# Side-chain recognition between a minibinder and a SnoaL-like domain-containing protein

The starting design is a helical minibinder of 90 residues that rests mainly through its third and fourth helices on the target, a SnoaL-like domain-containing protein.

Target sequence: MSKNLETAKQFYEACETGKGWEVCKQYCHPDATFSAQAGALDGISTVEGYTEWMKNLLTPIPDGHYELLFLAEDEDRNSVAACAVFHGTQTGPGGPVPPTGKTAAADYAYLMVFEGDLIKNMTKIWNDMITLQQIGWA

Starting design: MFERLRKMTKTELIAFLEDLREQVRRVLAADPGDEDSQFMLAILTYIIAELKAMPPEVDDLSEVEGEEQFALNMLRSEVASYIRLMAARQ

Modelled complex:
């Protein structure tokens, strides 16, 4: 496994289990940028912000977990894609509504671009509206 | 719309959401089966009560803790999406 693939996998594990920026920053440039075409992620423009968003998501969804499908690398472009499914049920407070008891299974991808051995930019590809409808937040 | 909502104080946001709730009630009076408006009415009723329950001295919402800010941002996104949906139907 290449160094970038290994780093991407470790970042993924830390981010998706809600370790937050304190743990995730070791895999990233401190100014790493983030984007997504998802309204649920409005206002988030850094990888730091995204890792904190993910950490906060696990309060309303305490059983939240992921199923990593595969990683793929474009070595010429120093890039890694990670494709996964997030699973969880809102049984906790801290969401936009009281606990719904509804379950989501959300397809998504992280597109990670490296500069040297660290993540410099990440894009999340995710249909947030479908996930929000599944979990009872839309 | 999301950025506009994010910049509002608690007082401004409550007023905006109360006005939106009246608009949603009018939509439902004309079309009781509109599921988008049914959901928005429920979420507005819940969050207006939560905002009013906050300490009266708290009006600057940019200062609330990260967990409360997460819930507020989800609401702001839901409201912005609803307004866009309703605009597209006209």

On binder helix 4, F70 lies against target W53, N56 and L57, M74 sits among target A40, P96, L132 and W137, and S77 hydrogen-bonds to the backbone of target G39. On helix 3, F39 covers target W137 and A138, I43 meets target V97, and Y46 follows the target loop from P96 to P98. From helix 1, F2 reaches target D42.

All structures and binding outcomes here come from prediction, and none from measurement. Substitutions always refer to the binder. Each design is made from, and compared with, the current lead, initially the starting design.

## 1. F2R/S81I

F2R/S81I is predicted to bind far worse than the starting design. Binder F2 originally rests against target D42, while S81 has no steady partner. Arginine might seem a natural match for aspartate, but the variant cannot be placed reliably on the target, so nothing supports a salt bridge. Either substitution could be responsible.

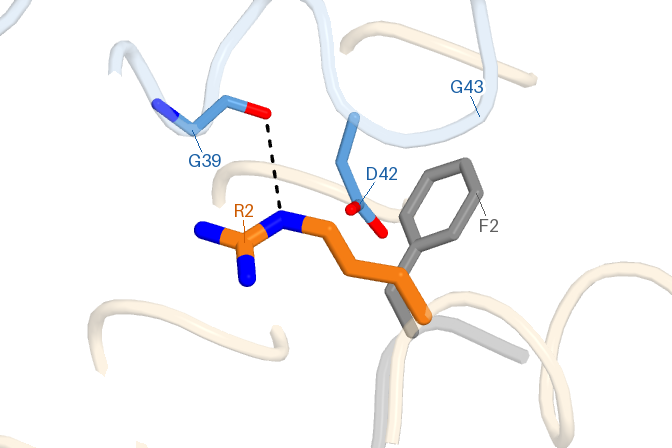
F2R beside target G39, D42 and G43, with the old side chain gray, the new one orange and target residues blue. In every panel, a dashed line is a polar contact in that particular model; the text goes by what most predictions agree on, which may be fewer bonds.

## 2. F39V/Y46M

With F39V/Y46M, predicted binding is much worse. Helix 3 gives up two aromatic rings, one against target W137 and A138 and the other along target P96 to P98, and no dependable complex emerges. Aromatic faces pair well with proline, so losing the tyrosine is one plausible cause.

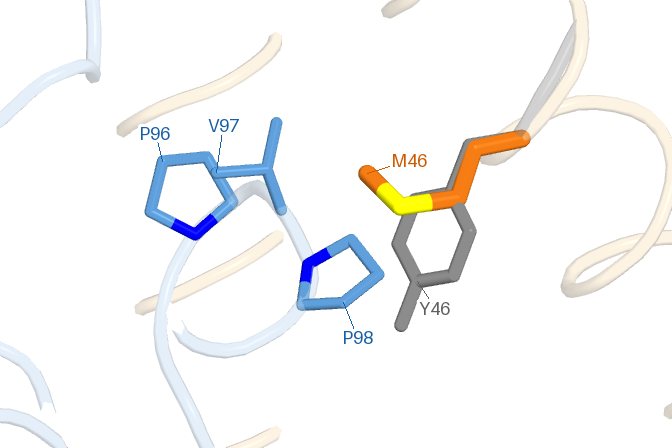
Y46M, overlaid on the earlier design's pose, with target P96, V97 and P98.

## 3. I43V/A71Y

The I43V/A71Y design is predicted to bind worse. Valine shortens the side chain that meets target V97, while tyrosine puts a rigid ring where alanine only grazes target G94 to P96. The ring may fit this loop poorly, but the binding geometry is uncertain and the two effects cannot be separated.

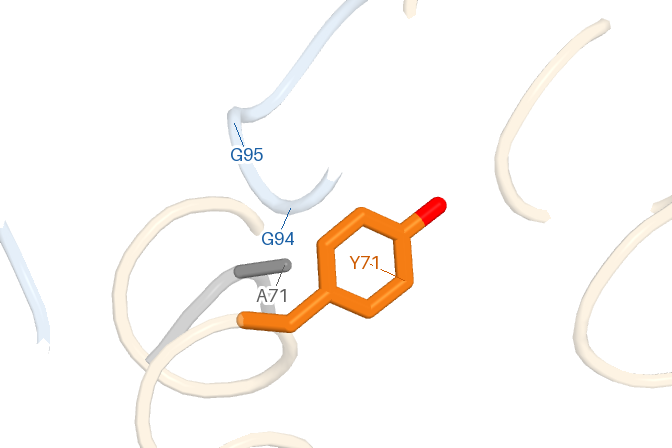
A71Y next to target G94 and G95.

## 4. F70N

On its own, F70N makes predicted binding far worse. Phenylalanine lies against target W53, N56 and L57, whereas the asparagine variant finds no convincing placement. A small polar amide is probably a poor replacement for a broad nonpolar ring beside tryptophan and leucine.

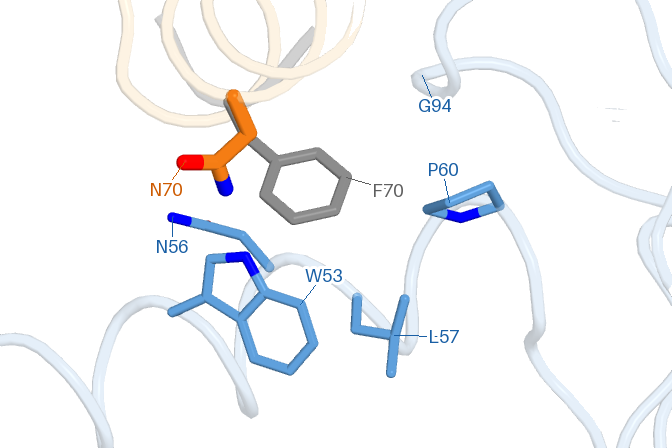
F70N, laid onto the earlier design's pose, with target W53, N56, L57 and P60.

## 5. G33D/F70W

G33D/F70W is expected to bind worse. Binder loop position 33 has no steady target contact in either form. The new tryptophan keeps the phenylalanine's partners, adds target P60 and W137, and hydrogen-bonds to the target W53 backbone. However, binder Y46 loses target P96 and binder M74 loses target A40, suggesting that the larger ring is awkward to accommodate.

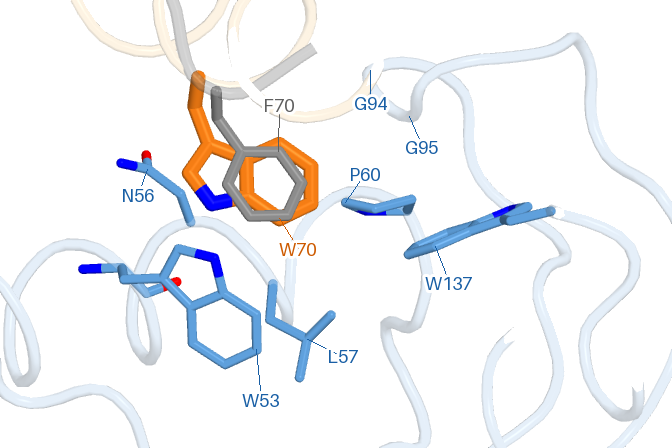
F70W among target W53, N56, L57, P60 and W137.

## 6. E67H/E78Y

Predicted binding is far worse for E67H/E78Y. Both glutamates make only marginal contact, the first with target N56, T59 and G94 and the second with target W137. With rings in their place the binder has no well-defined position, and the contacts do not explain why.

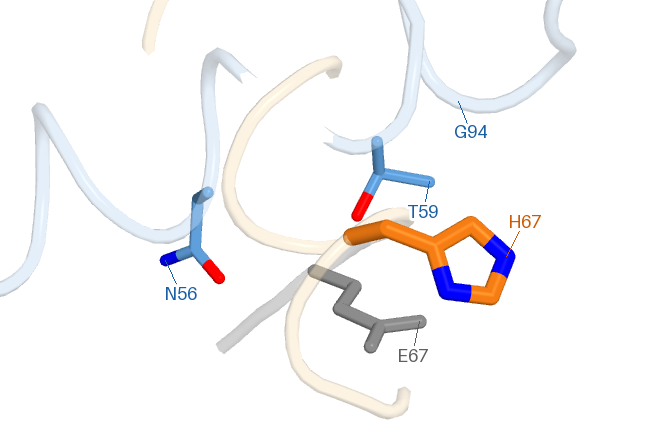
E67H near target N56, T59 and G94.

## 7. E67V

E67V is predicted to bind better and becomes the current lead. Where glutamate merely brushes the surface, valine settles against target T59 and G94, and its backbone hydrogen-bonds to target N56. Binder S77 also gains a hydrogen bond to target D42. A compact nonpolar group probably suits this spot because it can approach closely without the cost of stripping water from a charge.

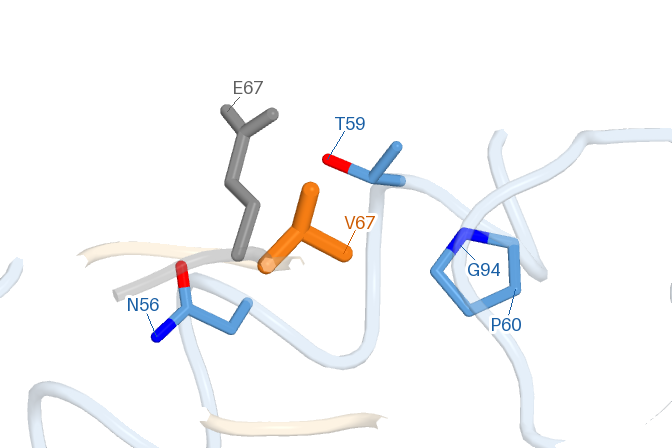
E67V with target N56, T59, P60 and G94.

## 8. F70L

Against the new lead, F70L is predicted to bind much worse. The lead's phenylalanine contacts target W53, N56, L57 and W137, while leucine yields no trustworthy complex. Hydrophobicity alone therefore seems insufficient, and the flat aromatic shape probably matters.

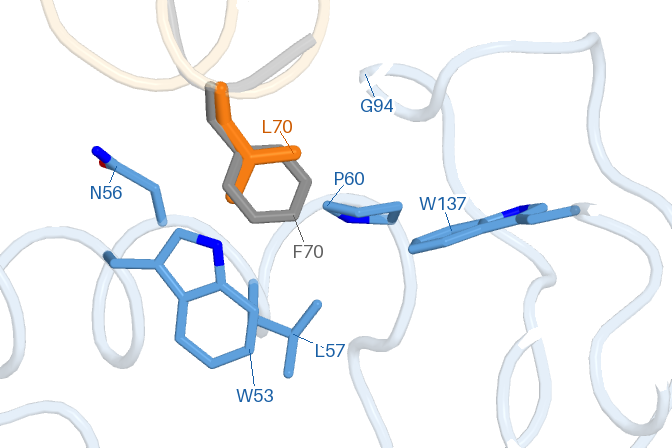
F70L among target W53, N56, L57 and W137.

## 9. F39T/I43V

Better binding is predicted for F39T/I43V, and both substitutions join E67V in the current lead. Threonine keeps contact with target A138 but not W137, and valine still meets target V97. Binder I47 now reaches target P96, although binder S77 loses its bond to target D42. Smaller side chains may let helix 3 settle more snugly, but neither can be credited alone.

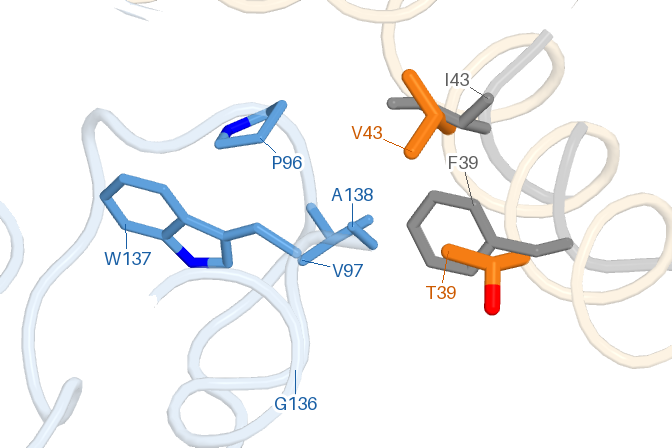
F39T and I43V with target P96, V97, W137 and A138.

## 10. F70L/A71G

F70L/A71G is predicted to bind far worse. The ring against target W53, N56, L57 and W137 is again removed, along with a methyl group that skims target G94 and G95, and the binder's placement becomes uncertain. Glycine may loosen the helix, though F70L was already damaging by itself.

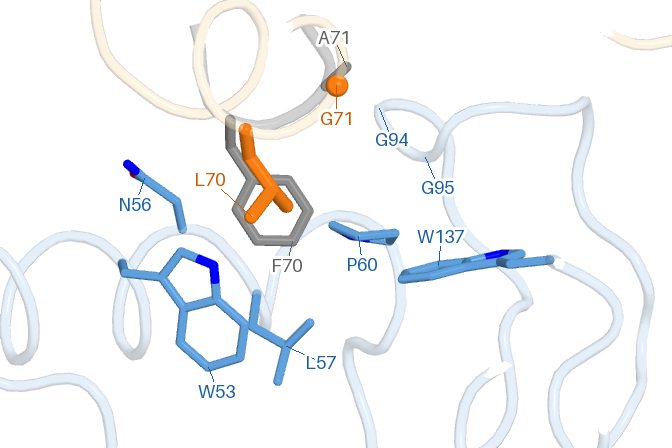
F70L and A71G with target W53, L57, G94, G95 and W137.

## 11. Y46F/F70D

For Y46F/F70D, modelled binding is much worse. Y46F removes only a hydroxyl from the ring along target P96 to P98, whereas F70D puts a charge at the largely nonpolar site around target W53 and L57. The aspartate is the likelier cause, although there is no reliable structure to inspect.

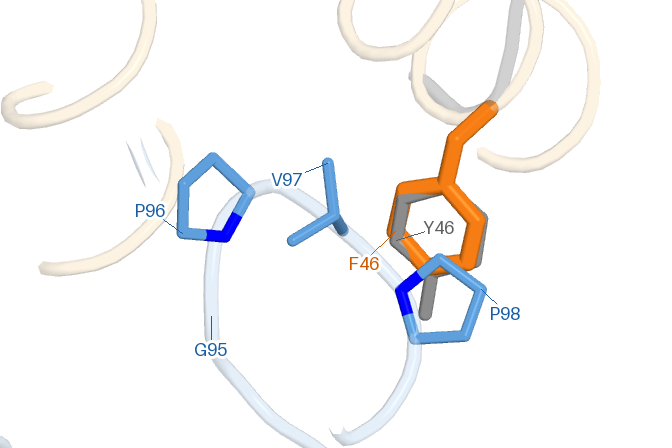
Y46F, superposed on the earlier design's pose, with target G95 to P98.

## 12. A30N/F70W

The A30N/F70W pair is predicted to bind far worse. Binder position 30, on helix 2, has no lasting target contact before or after. Tryptophan again adds target P60 and a hydrogen bond to the target W53 backbone, this time with no losses elsewhere. The contacts do not account for the decline.

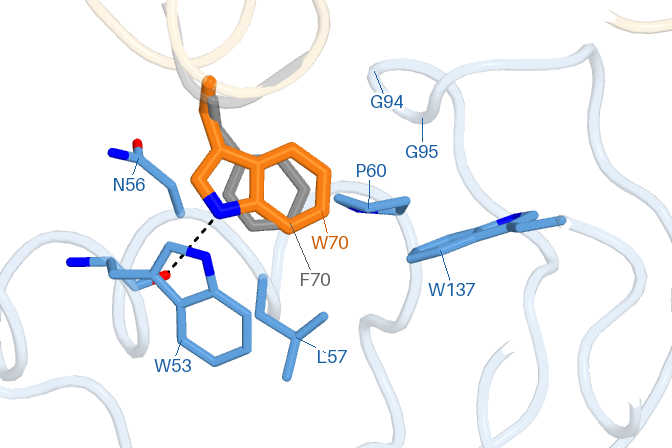
F70W beside target W53, N56, L57, P60 and W137.

## 13. G66S/F70W

Combining G66S with F70W gives much worse predicted binding. Binder loop residue 66 only grazes target N56 in either form. Tryptophan makes the same extra contacts as before, but binder V67 loses its hold on target T59 and G94. Every F70W design falls behind despite different accompanying substitutions, which suggests that the indole is too large.

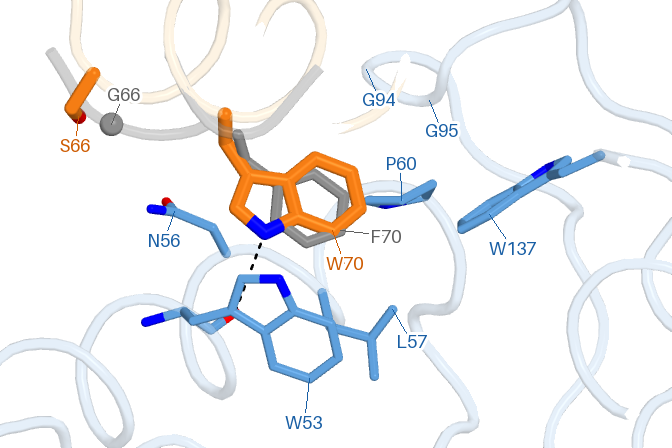
F70W and G66S with target W53, N56, P60 and G94.

## 14. F2I/M74Y

F2I/M74Y is expected to bind far worse. In the lead, binder F2 lies over target D42 and G43, and binder M74 fits among target A40, P96, L132 and W137. The variant has no credible docked arrangement. A rigid tyrosine may not fit where flexible methionine does, though F2I could also contribute.

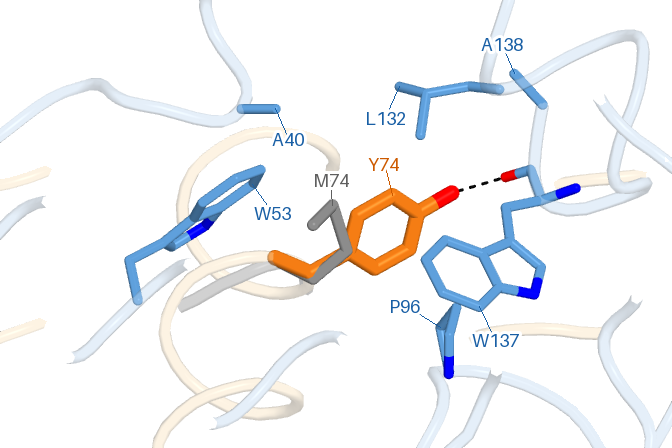
M74Y among target A40, P96, L132 and W137.

## 15. Y46V/E78K

Much worse binding is predicted with Y46V/E78K. Valine removes the ring along target P96 to P98, and lysine reverses a charge at the fringe of target P96, W137 and A138. The complex is poorly defined, so lost cover for the prolines and a mismatched charge both remain possible explanations.

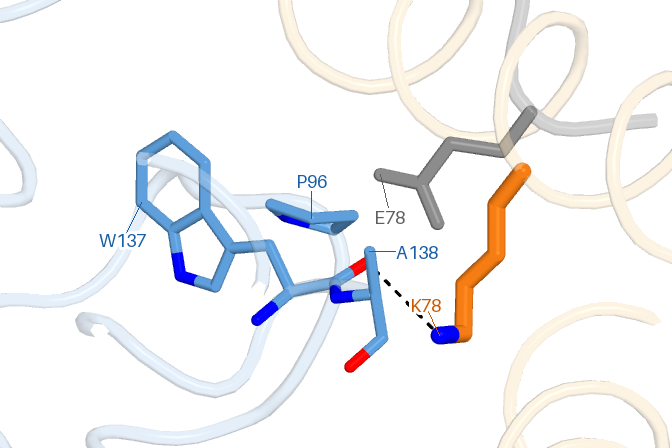
E78K near target P96, W137 and A138.

## 16. I47F/F70Y

I47F/F70Y is predicted to bind far worse. It enlarges both the side chain touching target P96 and the ring beside target W53, N56, L57 and W137, and no reliable binding mode results. Crowding at the proline or burial of an unpaired hydroxyl could be at fault.

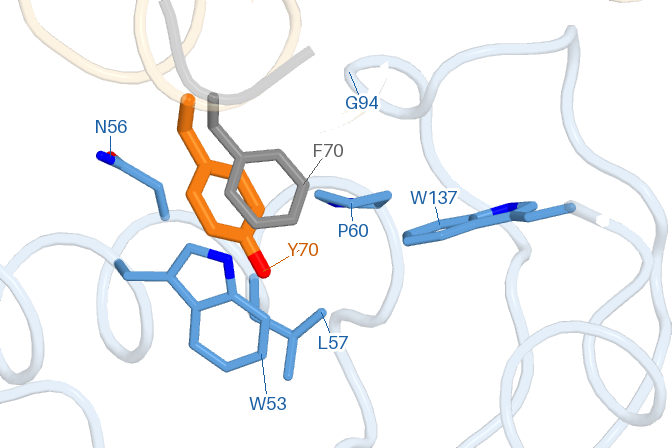
F70Y, overlaid on the earlier design's pose, with target W53, N56, L57 and W137.

## 17. V67Q/S77A

With V67Q/S77A, computed binding is far worse. Glutamine retains contact with target T59 and G94, and hydrogen-bonds to T59 and to the target backbone at N56 and G94. Alanine, however, loses the serine's hydrogen bonds to the backbone of target G39 and A40. The new bonds may not repay that loss or the cost of desolvating the amide.

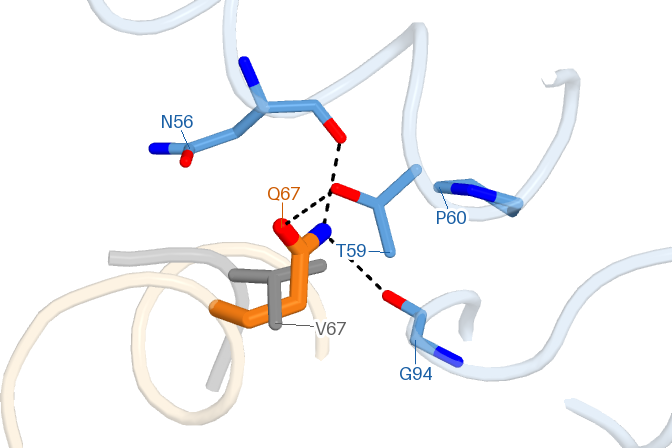
V67Q with target N56, T59, P60 and G94.

## 18. D59E/V67P

The D59E/V67P design is predicted to bind worse. Binder loop residue 59 has no steady target partner either way. Proline only brushes target N56 and G94, where valine sits firmly against target T59 and G94. That looser fit is the likelier cause, perhaps compounded by proline's constraint on the backbone.

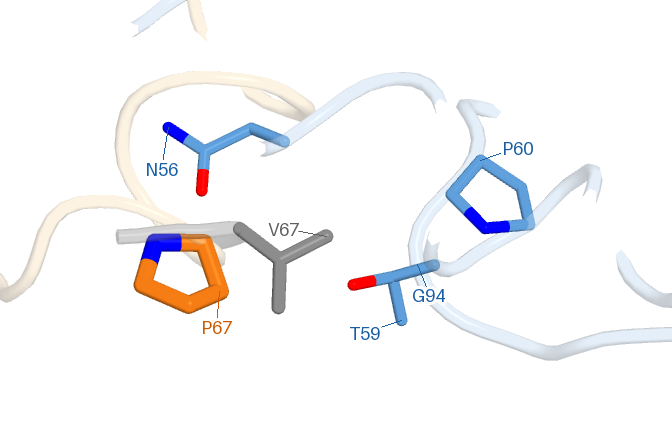
V67P beside target N56, T59, P60 and G94.

## 19. A71R/E78L

A71R/E78L is predicted to bind far better and becomes the current lead. Glancing contacts turn into close ones: arginine lies along target G94, G95 and P96, and leucine nestles against target P96, W137 and A138. The flexible arginine can plausibly follow the loop, while leucine matches a nonpolar patch better than glutamate does. Their separate contributions are unknown.

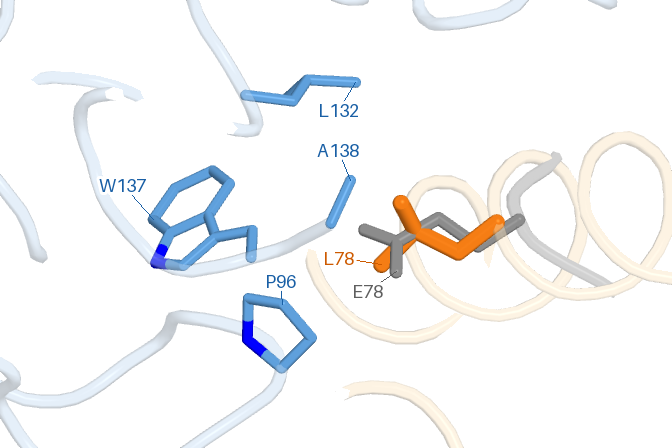
E78L with target P96, L132, W137 and A138.

## The final design

The best design overall is design 19, which carries F39T/I43V/E67V/A71R/E78L. Its interface is modelled with confidence, and it is predicted to bind far better than the start.

Final sequence: MFERLRKMTKTELIAFLEDLREQVRRVLAADPGDEDSQTMLAVLTYIIAELKAMPPEVDDLSEVEGVEQFRLNMLRSLVASYIRLMAARQ

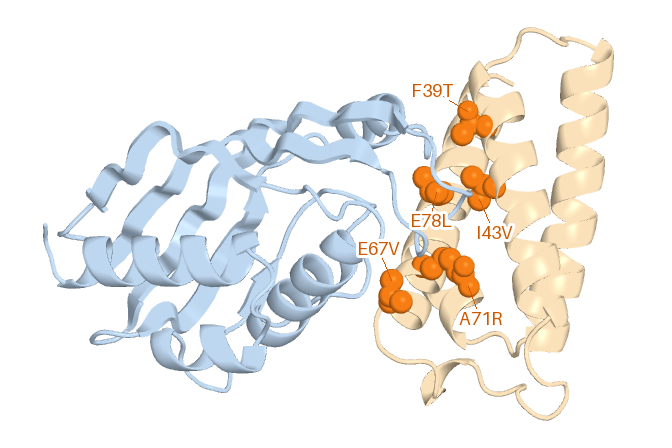
The whole final complex, with the target pale blue, the binder pale orange and side chains that differ from the start as orange spheres.

## What this target wants from a binder

The predictions favor a closely fitted, largely nonpolar face on binder helix 4. The clearest preference is for phenylalanine at position 70, against target W53, N56, L57 and W137. Compact valine is favored at 67, beside target T59 and G94. Arginine at 71 and leucine at 78 are favored as a pair, covering the target's G94 to P96 loop and its W137 patch.

On binder helix 3, the predictions favor the smaller T39 and V43 together, with I47 reaching target P96. The best design also keeps aromatic F2 and Y46, flexible M74, and S77 as a hydrogen-bond partner for the target backbone. Evidence for keeping these residues and I47 is less direct, since each was changed only alongside another.

The predictions argue against smaller, polar or larger replacements for binder F70, against proline at 67 and, more tentatively, against tyrosine at 71, 74 or 78. Extra hydrogen bonds are no guarantee, since several designs gain them and are still predicted to bind worse.